# Designing a minibinder against a dinitrogenase cofactor biosynthesis domain

The target was a dinitrogenase iron-molybdenum cofactor biosynthesis domain-containing protein: MKIIVPVSDNTDDSNVDPSLSRAPYYMVYDSETGASESISNSAKDSPSGAGVKAAQTIVDAGAEVLLTVRCGDRAYNVLNGAGIKIMSASPGKAKDNIDAYLKGNLSELDTIHEGHHHGAN

The starting design was a minibinder of 68 residues: SEPPSSIETISYETLEELRDRIYLVLREAMENLEMPEYIRVVSPSTGEVYTFTWDQALEVLDRLDELQ

A model of the two together, with the target as the first chain:
Amino acid sequence: MKIIVPVSDNTDDSNVDPSLSRAPYYMVYDSETGASESISNSAKDSPSGAGVKAAQTIVDAGAEVLLTVRCGDRAYNVLNGAGIKIMSASPGKAKDNIDAYLKGNLSELDTIHEGHHHGAN
Amino acid sequence: SEPPSSIETISYETLEELRDRIYLVLREAMENLEMPEYIRVVSPSTGEVYTFTWDQALEVLDRLDELQ
Repeated sequence: MKIIVPVSDNTDDSNVDPSLSRAPYYMVYDSETGASESISNSAKDSPSGAGVKAAQTIVDAGAEVLLTVRCGDRAYNVLNGAGIKIMSASPGKAKDNIDAYLKGNLSELDTIHEGHHHGAN
Repeated sequence: SEPPSSIETISYETLEELRDRIYLVLREAMENLEMPEYIRVVSPSTGEVYTFTWDQALEVLDRLDELQ
């Protein structure tokens, strides 16, 4: 299965990026082969619709699972509509998050579950 | 008024600048595993001050991306 993670650089030791839409790269990990590669996120410089464009990139990469710290509403709709499972990542190495996912230690990302209650304005 | 905890302060003149500065603060904090409890944003032109928790700052970044 293909697991994708927004990352801050294109190395194997890359950290999870805080922004799905603005991350410069995505790490694509194939759990059947153990191989990983990085793809560029062309949406990071988009003047508008970056979240939707980033979600399209993730869909087109053939990802089955996304590990991310957050996901905006519009990107969420695209990813969920494509049947991609969205898991809550923690700050730190992308590879550590992938390992945690494979061990069953990550929870699904849920916009209602994100934060406690309503965010303050 | 405020928590004695860590606070990161950002100033901005445009919403695009605010988005870019919030993103960089969040990315550097996550890279260093030193996330501030609060992120304070200041508008020099209006003098308005807003203080966000870490989770609120992530949400603000999403909102600013939607406005673009």

The site consisted mostly of target loops. P18, V69 and P91 offered nonpolar surface, while R22 and R70 offered positive charge. Helix 1 of the binder laid Y23, L26, R27 and M30 against target P18, and the following loop covered target P91 with L33 and M35. From helix 2, L58 reached target P18 and R70, while D62 and D65 formed salt bridges with target R70 and R22, respectively.

Every structure here, and every rise, fall or tie in binding, was computed rather than measured. Each variant was compared with its parent, the best design up to that point. Mutations always refer to the binder.

## Variant 1: Q56E

Q56E made no appreciable difference to predicted binding. In helix 2, Q56 had only grazed target G119 and A120, near the end of that chain, and the glutamate found no lasting contact. The new negative charge apparently had nothing to pair with, and the starting design remained the parent.

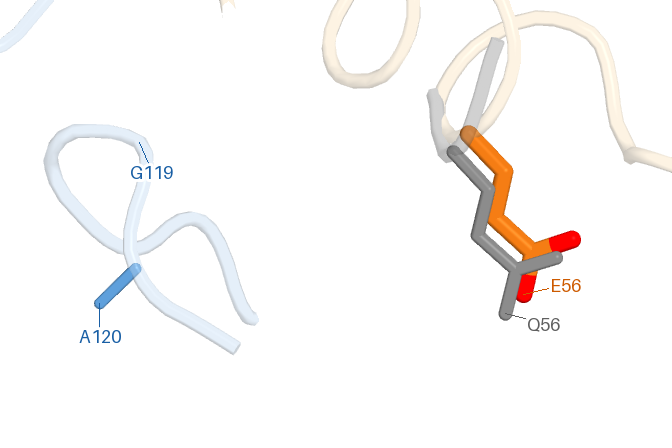
Q56E near target G119 and A120, with the old side chain in gray, the new one in orange and target residues in blue. Throughout, dashed lines are the polar contacts of just the one model drawn; the text counts only contacts that most of the models share.

## Variant 2: D62Y+D65I

D62Y+D65I amounted to a large downgrade in predicted binding. Both helix 2 aspartates had been paired with arginines, D62 with target R70 and D65 with target R22, and D62 had also rested against target G72. The variant could not be placed reliably on the target, so its contacts were unknown. Losing the charges or forcing a bulky ring against G72 could have been responsible, but the pair did not separate these possibilities. It was discarded.

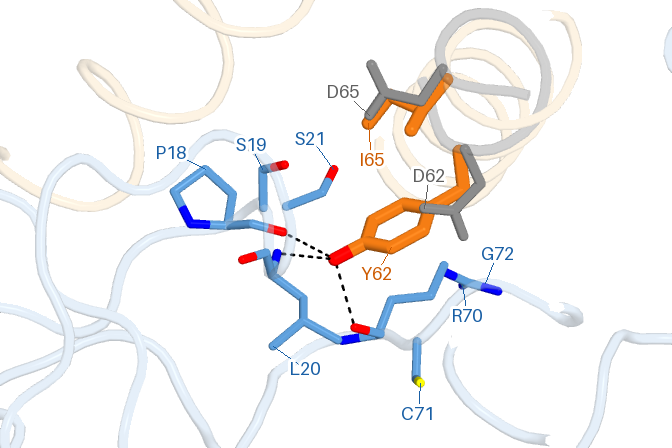
D62Y+D65I beside target P18 to S21 and R70 to G72.

## Variant 3: Q56H

After Q56H, the binder was expected to hold the target about as tightly as the parent did. Histidine lost the glancing contact with target G119 and A120 and established no other, although binder E59 now leaned on target R70. With an acid and an aromatic ring both tolerated, position 56 seemed to contribute little. The parent was kept.

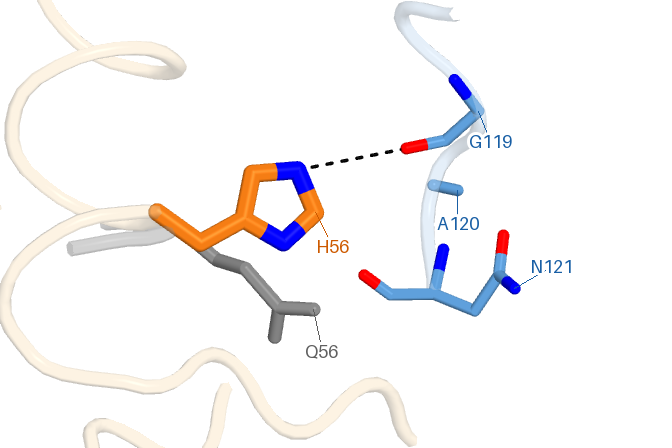
Q56H with target G119, A120 and N121.

## Variant 4: E59D

As a result of E59D, predicted affinity rose. E59, in helix 2, had lacked a consistent partner, whereas D59 formed a salt bridge with target R70 and lay against target H113. Binder D55 also gained a salt bridge to R70, while D62 lost its own.

Aspartate carries the same charge as glutamate on a side chain one methylene shorter. The shorter reach probably suited R70 better, and the rearranged charge pairing may have contributed too. This variant became the parent.

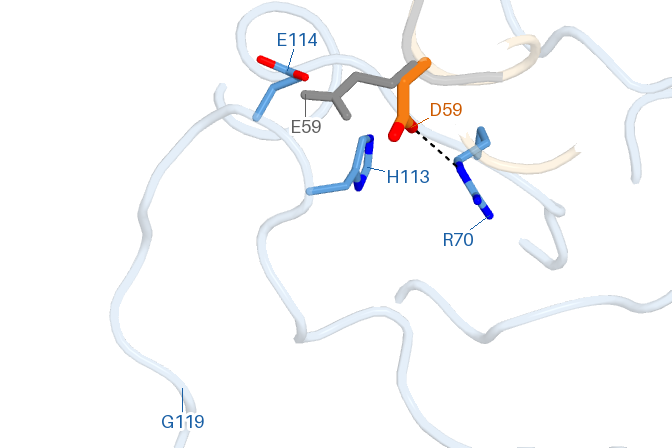
E59D with target R70, H113, E114 and G119.

## Variant 5: M30F+D65I

Binding was modelled for M30F+D65I, and the pair helped it greatly. In helix 1, M30 had touched target V16, P18 and P91, while F30 spread across D17, P18, V69 and P91. A flat aromatic ring is a natural partner for proline and valine. In helix 2, I65 gave up the aspartate's salt bridge and instead nestled against target S21 and R22.

Target R22 found another acid in binder D20. Binder L58 also reached target V69, D62 hydrogen-bonded to the backbone of target G72, and R27 lost its packing against target S8. The gain may have come from adding nonpolar contact while keeping R22 paired, though this variant could not divide the credit. Both mutations were carried forward. The presence of D65I here also pointed to D62Y as the likelier problem in variant 2.

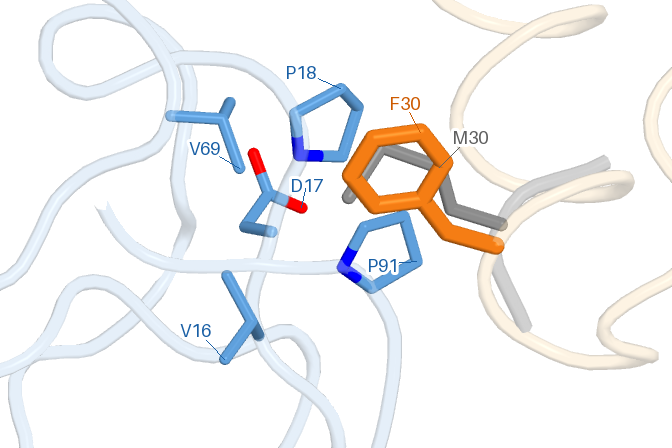
M30F among target V16, D17, P18, V69 and P91.

## Variant 6: Q56E+D62A

All told, the Q56E+D62A variant was predicted to bind far more weakly, and no dependable pose emerged. Q56 had been idle at the parent's interface, but D62 had sat against target G72 and hydrogen-bonded to its backbone. An alanine side chain cannot make that bond. Since Q56E had been neutral in the starting design, D62A was the more probable cause. Neither mutation was kept.

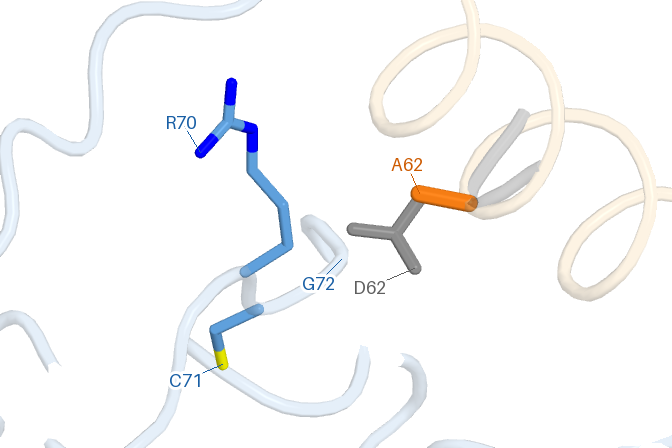
D62A, with the variant superimposed on the parent's pose, beside target R70, C71 and G72.

## Variant 7: E16P+L33M

E16P+L33M left predicted binding essentially unchanged. Position 16, in helix 1, had no persistent target contact as either glutamate or proline. In the loop, M33 covered target P91 and G92 just as L33 had, suggesting that either nonpolar side chain could do this job. Binder R27 exchanged its hydrogen bond to the backbone of target S8 for simple packing against that residue. The parent stayed in place.

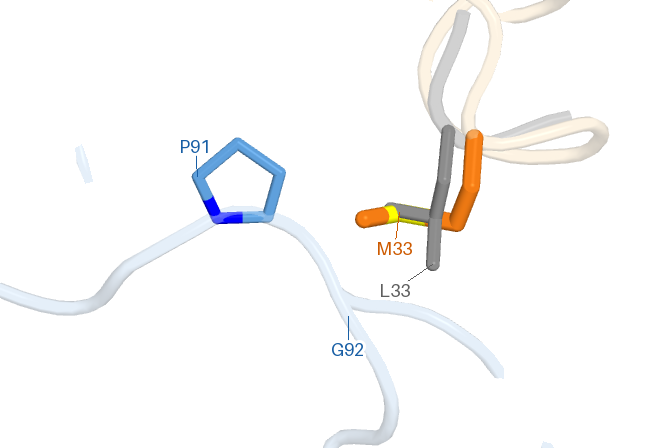
L33M against target P91 and G92.

## Variant 8: F30M+L33M

F30M+L33M came out as a neutral change for predicted binding and was not adopted. The restored M30 touched target V16, P18 and P91, giving up the ring's contacts with D17 and V69. M33 again covered target P91 and G92. Binder L58 lost target V69, while R27 settled against target S8.

Reversing M30F at so little cost suggested that D65I had supplied much of the gain in variant 5. That remained an inference, because L33M was present as well.

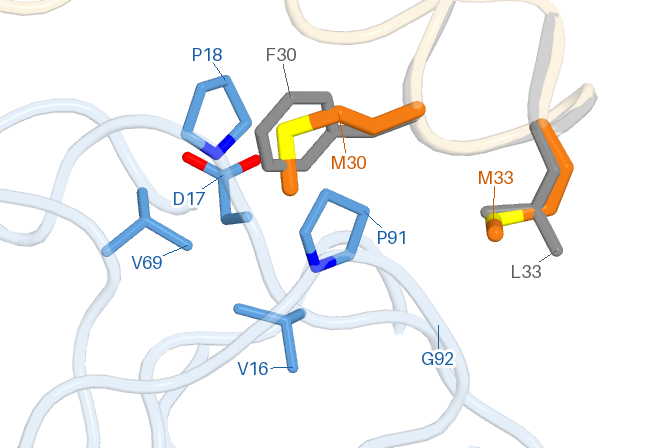
F30M+L33M with target V16, D17, P18, V69, P91 and G92.

## Variant 9: L26Y+I65S

After L26Y+I65S, the binder was expected to hold the target far more loosely than the parent did. L26, in helix 1, had rested on target P18, and I65 on target S21 and R22. The variant had no trustworthy pose. Tyrosine may have crowded the proline, and the small, polar serine may have left too little surface against R22. Either or both could have mattered, and the pair was dropped.

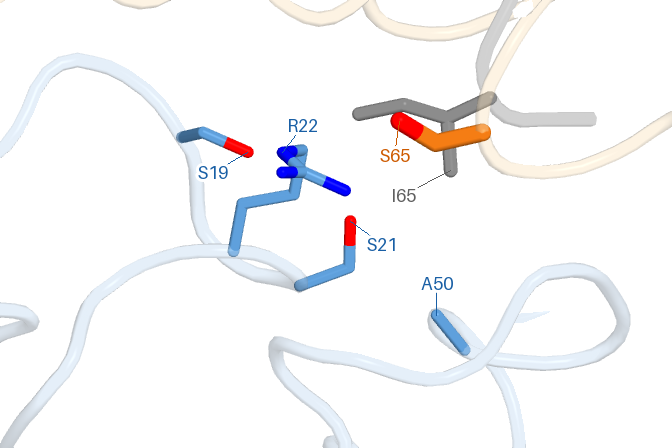
I65S near target S19, S21, R22 and A50.

## Variant 10: E66D

As a result of E66D, predicted affinity fell sharply. Near the end of helix 2, E66 had only brushed target G72, D73 and R74. D66 hydrogen-bonded to the backbone of D73 and pressed against R74, but it also placed its negative charge close to that of D73.

Repulsion plausibly outweighed the new contacts, with the shorter side chain less able to steer away. The same substitution that had improved the prediction beside an arginine at position 59 thus worsened it beside an aspartate. E66 was retained.

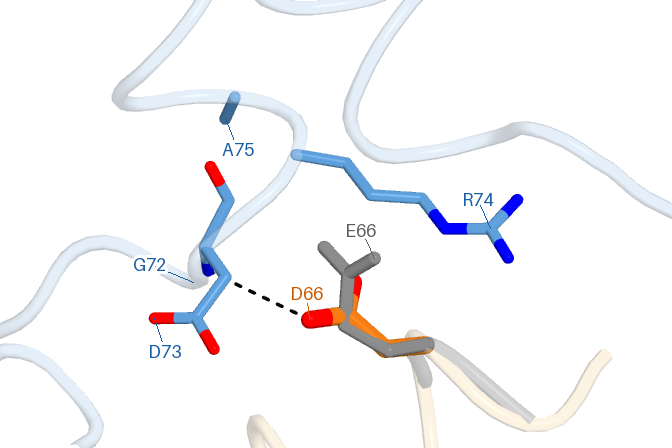
E66D beside target G72, D73, R74 and A75.

## Variant 11: D62A+E66D

Binding was modelled for D62A+E66D, and the combination hurt it badly. In the parent, D62 had bonded to the backbone of target G72, and E66 had skimmed target G72 to R74. The variant's position on the target was too uncertain to read contacts from. E66D alone had already caused a large predicted loss, so this result said little about D62A itself. The parent was unchanged.

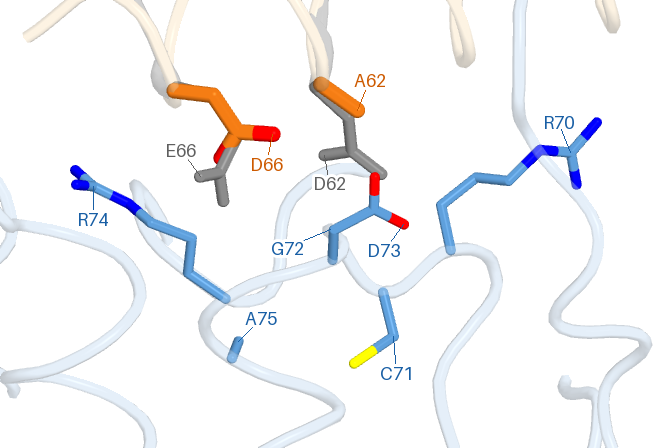
D62A+E66D, with the variant superimposed on the parent's pose, along target R70 to A75.

## Variant 12: F30Y

All told, the F30Y variant was predicted to bind much more weakly. Y30 still reached target P18, V69 and P91 but no longer touched D17. Binder Y23 and L58 both lost their contact with target P18.

Tyrosine differs from phenylalanine only by a hydroxyl, and that group found no hydrogen-bonding partner on the target. Fitting it into a nonpolar patch probably carried a cost and disturbed the neighboring side chains. Phenylalanine and methionine, both tolerated here, lack such a group. F30 was kept.

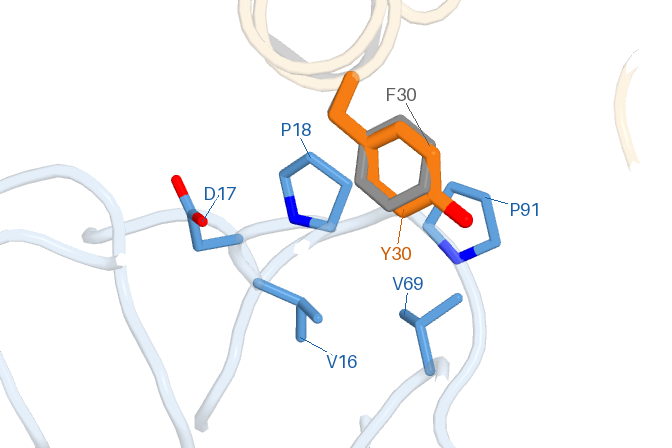
F30Y among target V16, D17, P18, V69 and P91.

## Variant 13: L61T+Q68T

L61T+Q68T made predicted binding far weaker. In helix 2, L61 had lightly touched target S19, and T61 made no sustained contact. At the binder's C-terminus, Q68 had hydrogen-bonded to the backbone of target S46, whereas the shorter T68 merely grazed target P47.

Hydrogen bonds from binder Y23 and D62 to the backbones of target R22 and G72, respectively, also disappeared. Threonine is less favorable in a helix than leucine, so a disturbance of helix 2 was possible, but neither mutation was isolated. Both were discarded.

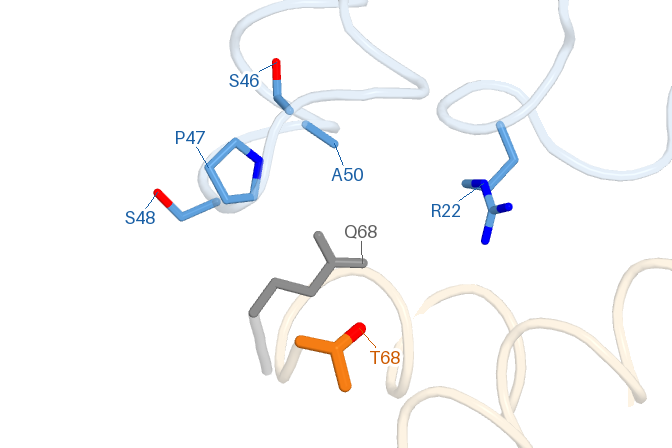
Q68T near target R22, S46, P47, S48 and A50.

## Variant 14: R27I+L58H

R27I+L58H represented a severe downgrade in predicted binding, with no credible pose. R27, in helix 1, had hydrogen-bonded to the backbone of target S8 and lain against target P18. L58, in helix 2, had fitted against target P18, V69 and R70. Isoleucine could not supply the arginine's hydrogen bond, and histidine brought a polar ring to a largely nonpolar spot. Either might explain the loss, and neither was carried forward.

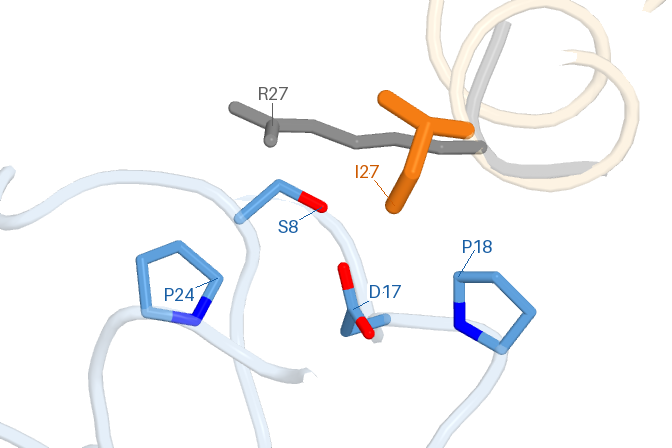
R27I, with the variant superimposed on the parent's pose, near target S8, D17, P18 and P24.

## Variant 15: E31N+D55E

After E31N+D55E, the binder was expected to hold the target more tightly than the parent did. In helix 1, N31 preserved the backbone hydrogen bond that E31 had made with target N15 and added a hydrogen bond to target S8. In helix 2, E55 kept the backbone hydrogen bond with target R70 but lost the salt bridge that D55 had formed.

Asparagine's short amide can both donate and accept hydrogen bonds, which suits a serine partner. The bond to S8 was a plausible source of the gain, though the mutations were never tested apart. Both passed into the new parent.

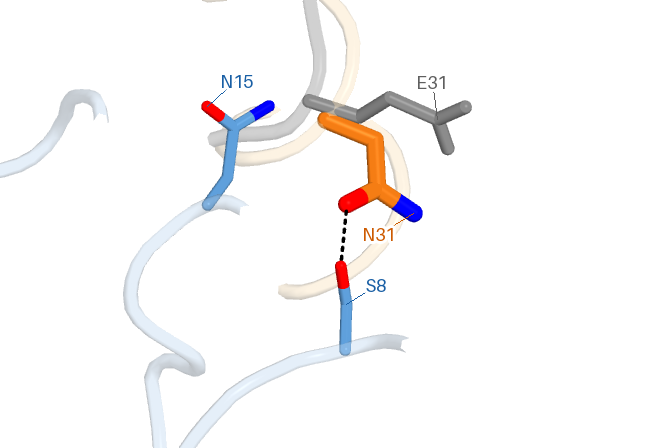
E31N with target S8 and N15.

## Variant 16: Q56E

With Q56E on this parent, predicted affinity was neither gained nor lost to any real degree. Neither glutamine nor glutamate kept up contact with the target, and Q56 was retained. This second neutral result strengthened the suspicion that D62A had caused the loss in variant 6.

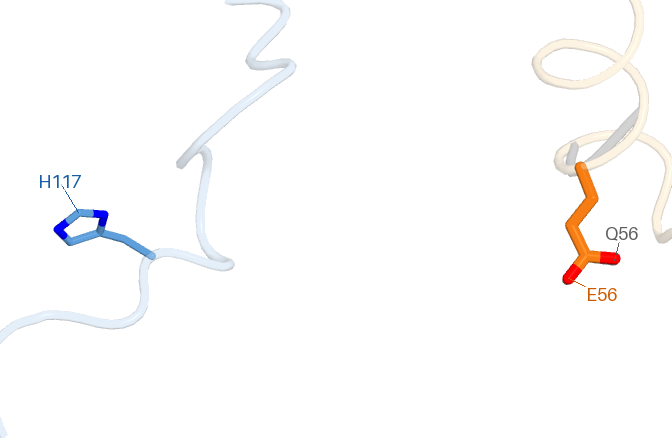
Q56E near target H117.

## Variant 17: R19Q+L64I

Binding was modelled for R19Q+L64I, which neither helped nor hurt it appreciably. In helix 1, R19 had lain against target R22, bringing like charges together, and Q19 replaced this with a hydrogen bond to R22. Position 64, in helix 2, had no regular target contact with either side chain. Binder D62 lost its hydrogen bond to the backbone of target G72, which may have offset any relief from repulsion. The parent was kept.

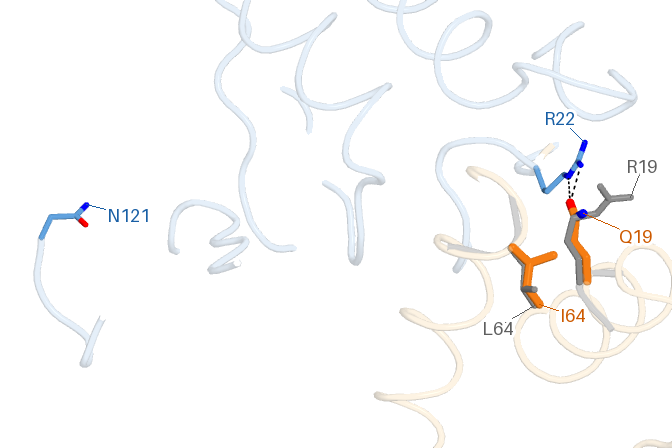
R19Q+L64I with target R22 and N121.

## The resulting design

The best design was variant 15, which carried M30F+E31N+D55E+E59D+D65I: SEPPSSIETISYETLEELRDRIYLVLREAFNNLEMPEYIRVVSPSTGEVYTFTWEQALDVLDRLIELQ

It was predicted to bind far more strongly than the starting design, and its interface was modelled with confidence.

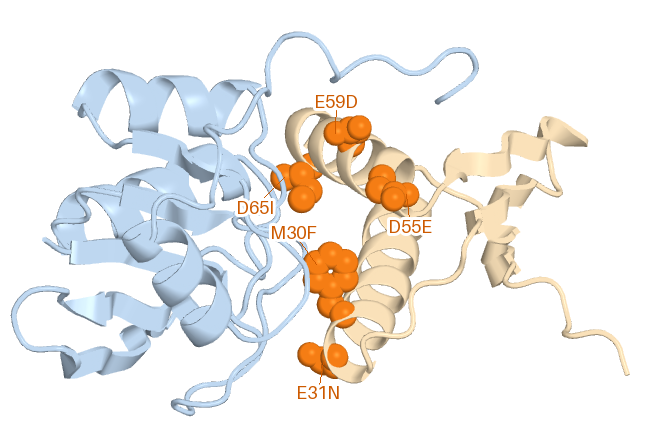
The whole final complex, with the target in pale blue, the binder in pale orange and side chains that differ from the start as orange spheres.

## What this target wants from a binder

The predictions favored nonpolar cover over target P18, V69 and P91, supplied by binder L26, F30, L33, M35, W54 and L58. Methionine was tolerated at positions 30 and 33. Around this patch, binder Y23 hydrogen-bonded to target D17 and the R22 backbone, while R27 and N31 bonded to target S8.

Each of the central target arginines had an acidic partner: binder D59 for R70 and D20 for R22. Isoleucine at position 65 appeared to suit target S21 and R22 better than aspartate. Along target C71 to R74, the predictions favored keeping binder D62 and E66, which both bonded to the target backbone. Position 56 offered little to gain.

The clearest things to avoid were tyrosine at position 30 and aspartate at position 66, each of which alone caused a large predicted loss. Replacing D62 also looked risky, although it was only ever changed in pairs. The same caution applied to putting more polar side chains at positions 26, 58, 61 and 65, or removing the hydrogen-bonding groups of R27 and Q68.